User: The target is an archaeal DUF4352 domain-containing protein.

Target sequence: MKAYTPLVLILMMTACLSGCTGDPDFGANISVTGVVADSDADFCGDEDEGTHCDTLTVSIEVTGESDFSTNMFYWEAVADDGSITSAPWVNGPDACAAGFTCEVTLDFDVADGAQLVELRWNNIFDEVDCEISGVY

Starting binder: SKKKRWRYMVELMKEVAKLLIKNGFLAEPDAIDDDQLVVFIRKEDEEEILAIIHVFDENNMFLTDADGEILAEFDDMLEFVKQWIKSQ

Structure prediction before any mutation:
Amino acid sequence: MKAYTPLVLILMMTACLSGCTGDPDFGANISVTGVVADSDADFCGDEDEGTHCDTLTVSIEVTGESDFSTNMFYWEAVADDGSITSAPWVNGPDACAAGFTCEVTLDFDVADGAQLVELRWNNIFDEVDCEISGVY
Amino acid sequence: SKKKRWRYMVELMKEVAKLLIKNGFLAEPDAIDDDQLVVFIRKEDEEEILAIIHVFDENNMFLTDADGEILAEFDDMLEFVKQWIKSQ
């Protein structure tokens, strides 16, 4: 179970509420409009035995007043075996401007035989879950 | 691999950022290019950056002010930040 931290409250006086899912949401307002997965993507660097690189191409619409950060520190993905992978390599813009759509690709290390079933974006001040459903 | 070492440092910097936040700072970790990680540190009620942690690798880590002037170098990030917090 994820815990939403009280540190989000520090930003409430200046921050916009946002999120793909969840209530209340803090930080940027976004809608994830598409995710395309590519199993066996070209490169995640050196993989350990029993893992491979999955790439998610994520289409994001920023609907709030604040830019959305695509910072690698904020992304996690959950596999169907319950494992969590984080710190993907991010290719694309560093931020998505408020009122615009952007696209980023995320390269995750994933255990062989597992499939990603959930993508999460969580800044340090707010934890907002964006669920992804798809087949690789 | 470079990406595997990079991911290890990312997780360590997330822990450092959480520690700073628990101690009354605003801390935002970030990656700059493919070779530098940073944590921007501010006091809770201020927009100005107080300090920046810079990490190129485990042998090249330092703290600067907002203007990039080096304030300290360290080889153990978590222990350094614990001591830095006490000094504030």
């Amino acid at each position: 179970m994820k815990a939403y931290t009280p540190l989000v409250l520090i930003l409430m006086m200046t921050a916009c509420l946002s999120g793909c899912t969840g209530d209340p949401d803090f930080g940027a307002n976004i809608s994830v409009t598409g995710v395309v997965a590519d199993s066996d993507a070209d490169f995640c660097g050196d993989e350990d035995e029993g893992t491979h690189c999955d790439t998610l191409t994520v289409s994001i619409e920023v609907t709030g007043e604040s830019d959305f950060s695509t910072n690698m520190f904020y992304w996690e993905a959950v596999a169907d075996d319950g494992s969590i992978t984080s710190a993907p390599w991010v290719n694309g813009p560093d931020a998505c401007a408020a009122g615009f759509t952007c696209e980023v690709t995320l390269d995750f290390d994933v255990a062989d035989g597992a499939q990603l079933v959930e993508l999460r974006w969580n800044n340090i001040f707010d934890e907002v879950d964006c669920e992804i459903s798809g087949v690789y | 691999s470079k990406k595997k070492r990079w991911r290890y440092m990312v997780e360590l910097m997330k822990e450092v950022a959480k520690l700073l936040i628990k101690n009354g700072f605003l801390a935002e970790p970030d990656a700059i290019d493919d070779d530098q990680l940073v944590v921007f540190i501010r006091k809770e009620d201020e927009e100005e950056i107080l300090a920046i942690i810079h990490v190129f690798d485990e042998n090249n880590m330092f703290l600067t002010d907002a203007d990039g002037e080096i304030l300290a170098e360290f080889d153990d990030m978590l222990e350094f930040v614990k001591q830095w917090i006490k000094s504030q």

Every structure and every effect on binding here comes from computation rather than experiment.

How does K3→L/P29→F/E44→M in the binder fare?

Model: It is a poorer predicted binder than the start. Binder P29, in the first strand, originally rests against target F73 and I124 and hydrogen-bonds through its backbone to N71. Binder K3, in the first helix, only grazes target C44, and the binder's loop residue E44 has no lasting contact. The candidate cannot be placed reliably, so its new contacts are unknown.

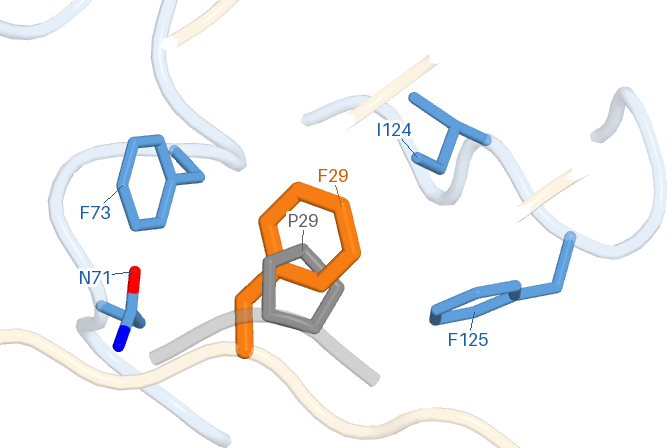
P29→F is shown near target N71, F73 and I124, with the old side chain gray, the new one orange and target residues blue. Here and below, any dashes link polar atoms that lie close in one sampled model; a bond that most other predictions lack is treated as absent in the text.

User: What about K3→R/V10→E/A27→G?

Model: This also gives a poorer predicted binder, with no dependable pose. Binder V10, in the first helix, lies against target F73 and A87, while binder A27, in the first strand, just brushes target I124 and F125. Putting a charge in V10's nonpolar surroundings is a plausible cause.

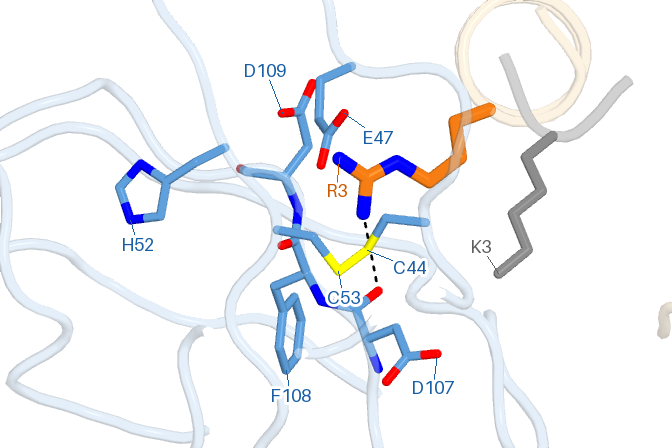
K3→R is shown near target C44, E47, D107 and D109.

User: And P29→S/L37→R?

Model: The candidate is a poorer predicted binder than the start. Binder P29 and L37, the latter in the second strand, both meet target F73. Polar serine and charged arginine probably cover that ring less well, though the new placement is too uncertain to tell.

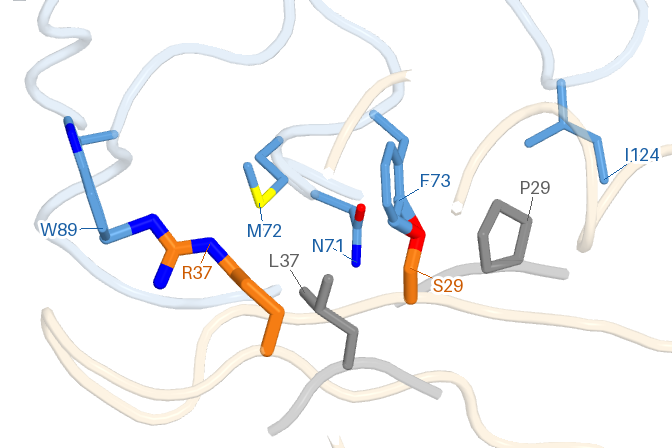
P29→S/L37→R is shown with target N71, M72, F73 and I124.

User: What does K4→R/D30→E/N60→K do?

Model: It makes about as good a predicted binder as the start, which remains the best design so far. Binder K4, in the first helix, forms a salt bridge with target D48, whereas R4 finds no steady partner. In the binder's first strand, E30 keeps D30's hydrogen bond to target N71. Binder position 60, in the fourth strand, has no consistent contact either way.

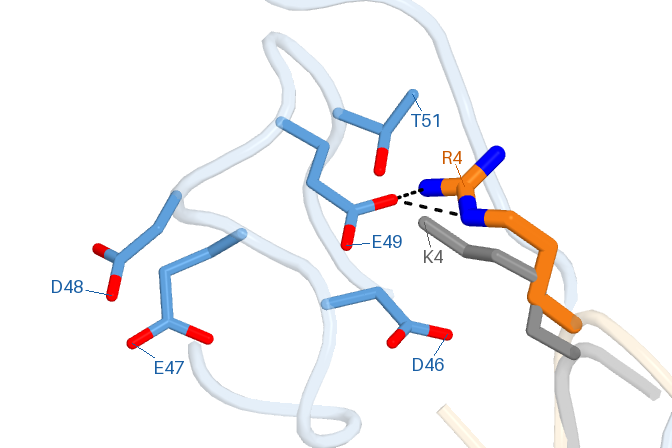
K4→R is shown beside target D46, D48 and E49.

User: How about V10→L/E11→F/D30→E?

Model: The result is a poorer predicted binder, without a reliable pose. Phenylalanine cannot make the hydrogen bond from binder E11, in the first helix, to target S86, and leucine may crowd the space beside target F73 and A87. D30→E is tolerated in the previous candidate, so it seems the least likely cause.

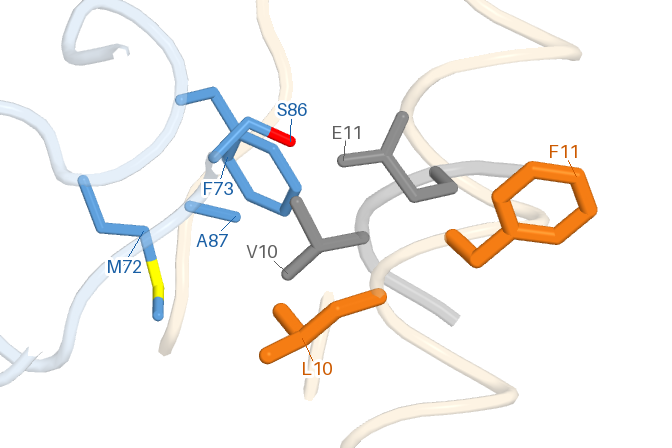
V10→L/E11→F is shown with target M72, F73, S86 and A87.

User: What happens with K4→N/P29→F?

Model: It is a poorer predicted binder than the start, and its position on the target is unresolved. Asparagine cannot form K4's salt bridge to target D48, but an earlier candidate loses that bridge at no net cost. Suspicion therefore falls on the bulky phenylalanine replacing proline beside target F73 and I124.

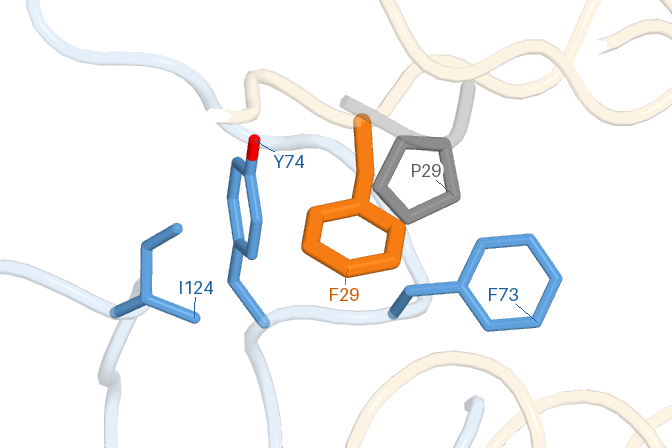
P29→F is shown near target F73, Y74 and I124.

User: And K3→H/M13→L/A27→H?

Model: Together they make a poorer predicted binder. Binder M13, in the first helix, leans on target F73, while binder K3 and A27 hardly reach the target. With no trustworthy pose for the candidate, the contacts do not reveal which substitution hurts.

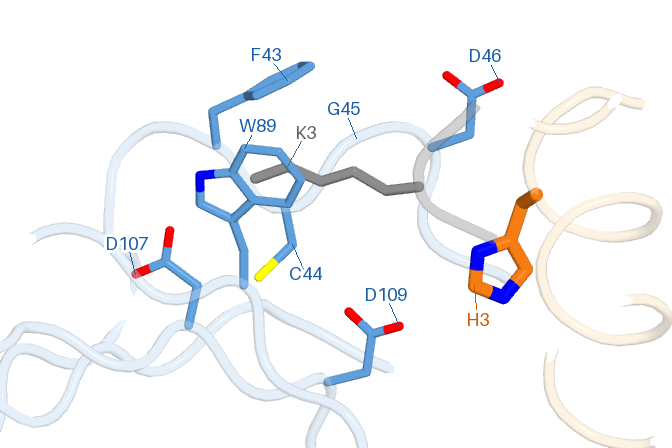
K3→H, overlaid on the earlier design's pose, is shown near target F43, C44 and D109.

User: What comes of A27→S/P29→T/E44→D?

Model: Another poorer predicted binder, with an uncertain placement. Serine and threonine add hydroxyls where the binder's first strand faces the nonpolar target F73, I124 and F125, which may be unfavorable. Binder E44 has no steady contact to lose.

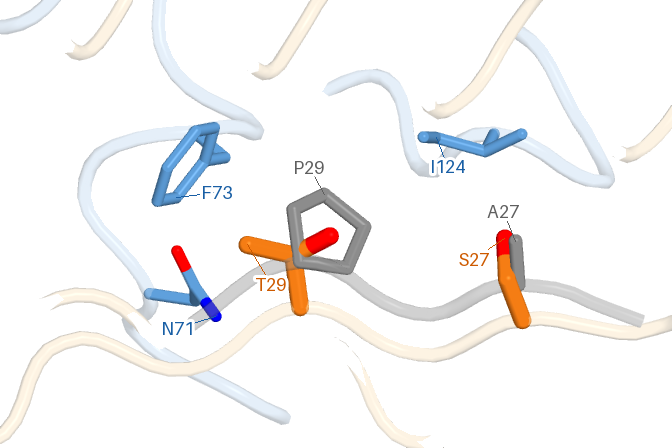
A27→S/P29→T, overlaid on the earlier design's pose, is shown with target N71, F73 and I124.

User: How does E11→S/P29→Q compare?

Model: Against the start, it is a poorer predicted binder, and no clear pose emerges. Serine may be too short to reach target S86 as E11 does. Glutamine lacks the proline ring, which restrains the backbone and offers target F73 and I124 a compact nonpolar surface.

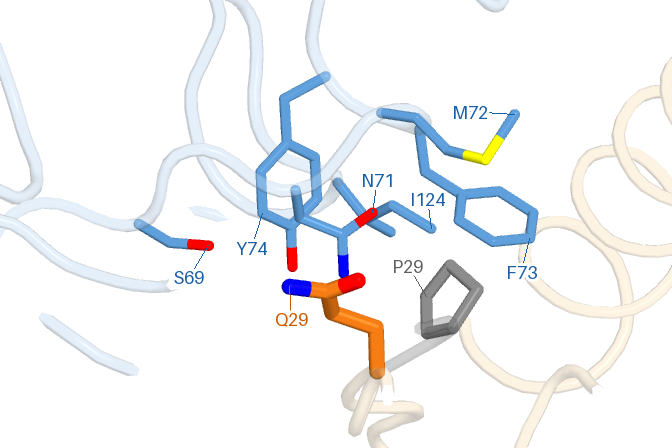
P29→Q, overlaid on the earlier design's pose, is shown near target N71, F73 and I124.

User: What about E11→R/A17→G/E44→Q?

Model: This too is a poorer predicted binder, so the start is still the best design so far. Arginine reverses the charge of the residue that hydrogen-bonds to target S86. Glycine may loosen the binder's first helix, where A17 skims target I124. Neither explanation can be checked, since the new contacts are unresolved.

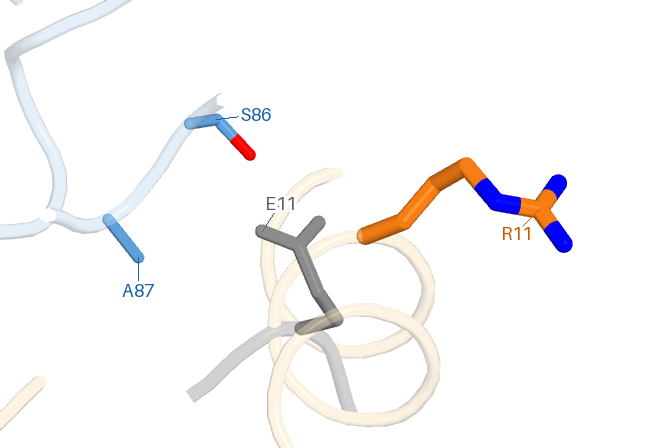
E11→R is shown beside target S86 and A87.

User: And K3→H/I21→V?

Model: This is a far better predicted binder and becomes the best design so far. Where binder K3 only grazes target C44, H3 sits against target F43, F108 and D109 and hydrogen-bonds to the D109 backbone. Binder V21, further along the first helix, keeps I21's contact with target F125. Binder K2, R7 and K14 also gain contacts with target F43, S86 and I124, respectively.

Histidine's ring can both pack and hydrogen-bond, which seems to suit this aromatic and acidic patch. Neither substitution is isolated, however, and K3→H does not rescue the earlier candidate carrying M13→L/A27→H.

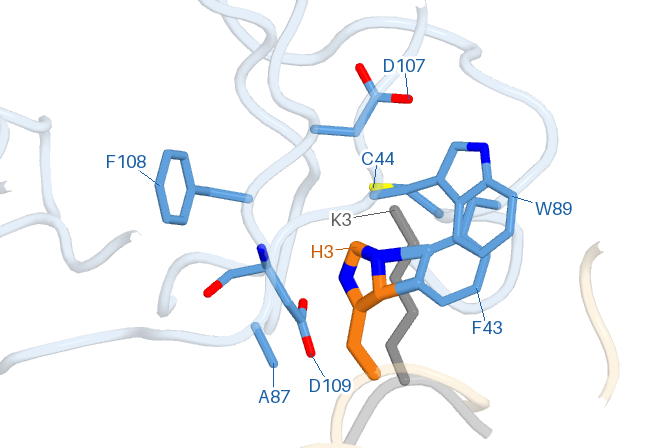
K3→H is shown near target F43, F108 and D109, with the old binder overlaid on the new pose.

User: From there, what does K4→R/M13→V/D34→K do?

Model: It yields a better predicted binder, and all three substitutions carry forward. Binder K4 by now only brushes target T51 and D109, whereas R4 forms salt bridges with target D46 and E49. Binder V13 keeps M13's contact with target F73. In a binder loop, K34 touches target W89 as D34 does, and adds target F43. Elsewhere, binder R7 and K14 gain hydrogen bonds to the target's A87 backbone and S86, while binder H3, R7 and K14 give up other contacts.

Extra positive charge plausibly suits this acidic target. R4 finds no partner in an earlier candidate, so its role appears to depend on context.

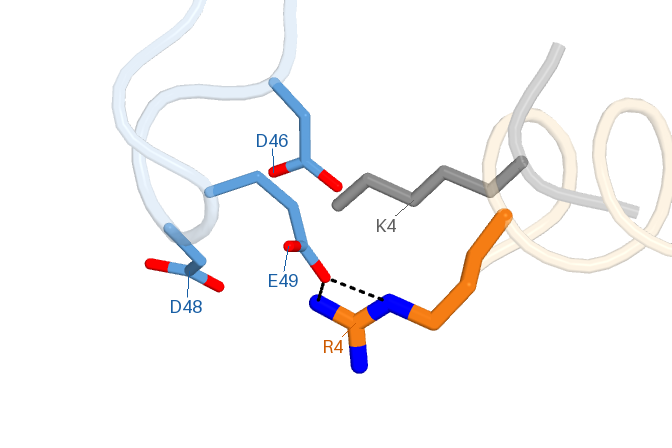
K4→R is shown near target D46, D48 and E49, with the old binder overlaid on the new pose.

User: How about K18→L/L26→R/E44→K?

Model: The candidate is a better predicted binder and takes over as the best design so far. In the binder's first helix, K18 has no lasting contact, but L18 settles against target I124 and F125. Binder position 26, in the first strand, stays unengaged, and binder K44 just reaches target E127. Wider nonpolar coverage is the likeliest explanation, apparently outweighing the lost hydrogen bond from binder K14 to target S86.

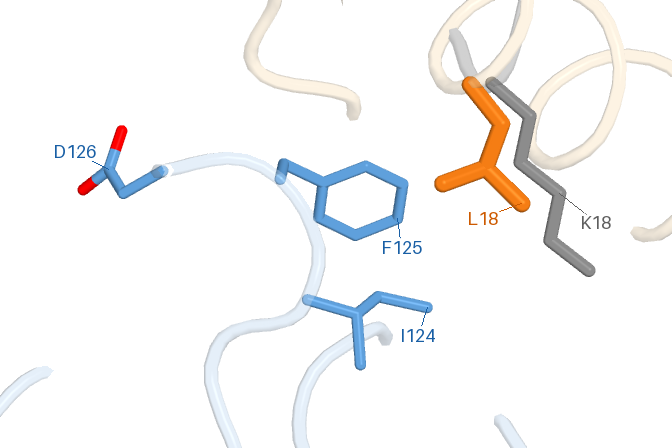
K18→L is shown beside target I124, F125 and D126.

User: What happens with V13→R/K44→L?

Model: That makes a far poorer predicted binder, with no reliable placement. Binder V13 rests on target F73, where a long, charged arginine probably fits badly, given that methionine and valine are both accommodated. Binder K44 has only its faint contact with target E127 to lose.

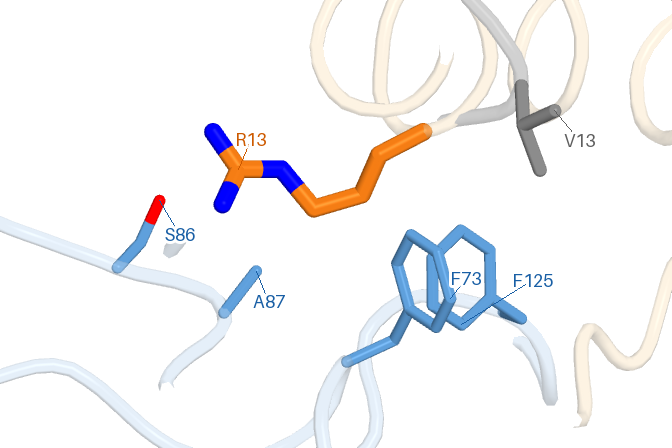
V13→R, overlaid on the earlier design's pose, is shown near target F73, S86, A87 and F125.

User: And K2→Y/A17→L/V21→I?

Model: Compared with the best design so far, it is a far poorer predicted binder. Binder Y2, in the first helix, keeps K2's contact with target F43, and binder I21 adds target I124 to F125. But binder A17 lies against target F125, whereas L17 merely skims target I124. Binder R7, L18 and P29 lose contacts with target A87, I124 and F125, respectively, although binder A31 and L37 gain target M72 and F73. The larger residue at binder position 17 may shift the helix out of its close fit.

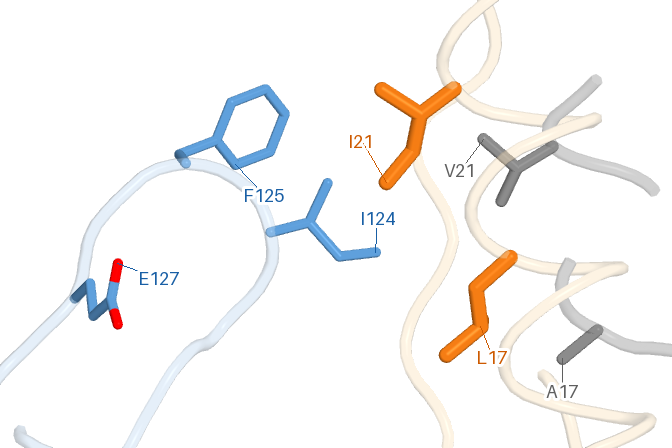
A17→L/V21→I is shown with target I124, F125 and E127.

User: What does H3→K/L18→R/K34→D give?

Model: A poorer predicted binder, so nothing carries forward. Binder H3 lies against target F43 and hydrogen-bonds to its backbone and to D109, while K3 bonds to the backbone of target C44 and G45 instead. Binder R18 keeps target F125 but loses I124. Binder D34 keeps target F43 but loses W89 and the hydrogen bond to the target's D42 backbone. Binder K2 also leaves target F43, though binder K14 regains target S86. Thinner packing at both ends of the interface may explain the decline.

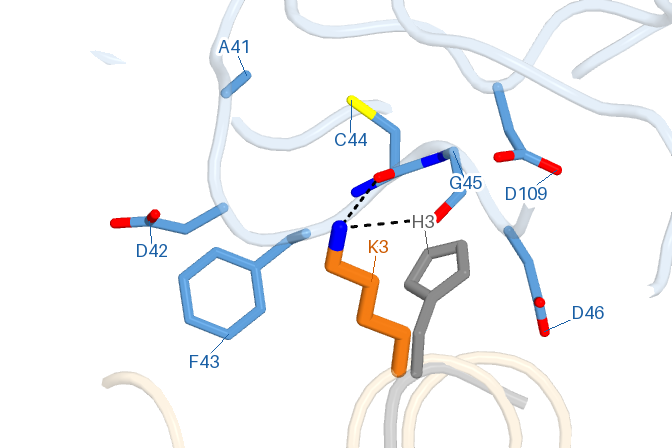
H3→K is shown near target F43, C44, G45 and D109.

User: Which design is best overall, and what does this target want?

Model: The best carries K3→H/K4→R/M13→V/K18→L/I21→V/L26→R/D34→K/E44→K. It is a far better predicted binder than the start, with a confidently modelled interface.

Final sequence: SKHRRWRYMVELVKEVALLLVKNGFRAEPDAIDKDQLVVFIRKKDEEEILAIIHVFDENNMFLTDADGEILAEFDDMLEFVKQWIKSQ

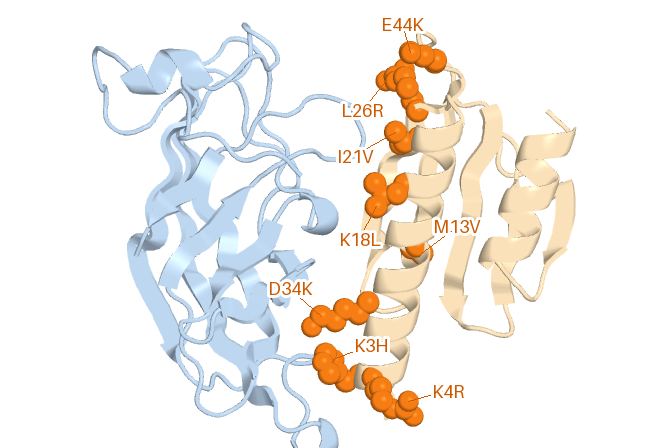
The final complex is shown with the target pale blue, the binder pale orange and side chains that differ from the start as orange spheres.

The predictions favor compact nonpolar side chains over target F73, I124 and F125, supplied by binder V10, V13, A17, L18 and V21 in the first helix and by P29, whose backbone also hydrogen-bonds to target N71. Around target F43, W89 and the nearby acidic residues, they favor side chains that combine packing with hydrogen bonding or positive charge: binder H3, R4 and K34. Binder K2 and W6 add packing there, and binder R7 bonds to the backbone of target S86 and A87.

Because the substitutions come in groups, individual effects remain inferences. Still, the predictions argue against replacing binder P29 or E11, placing charges at binder positions 10, 13 or 18, and exchanging binder A17 for either glycine or a bulky residue.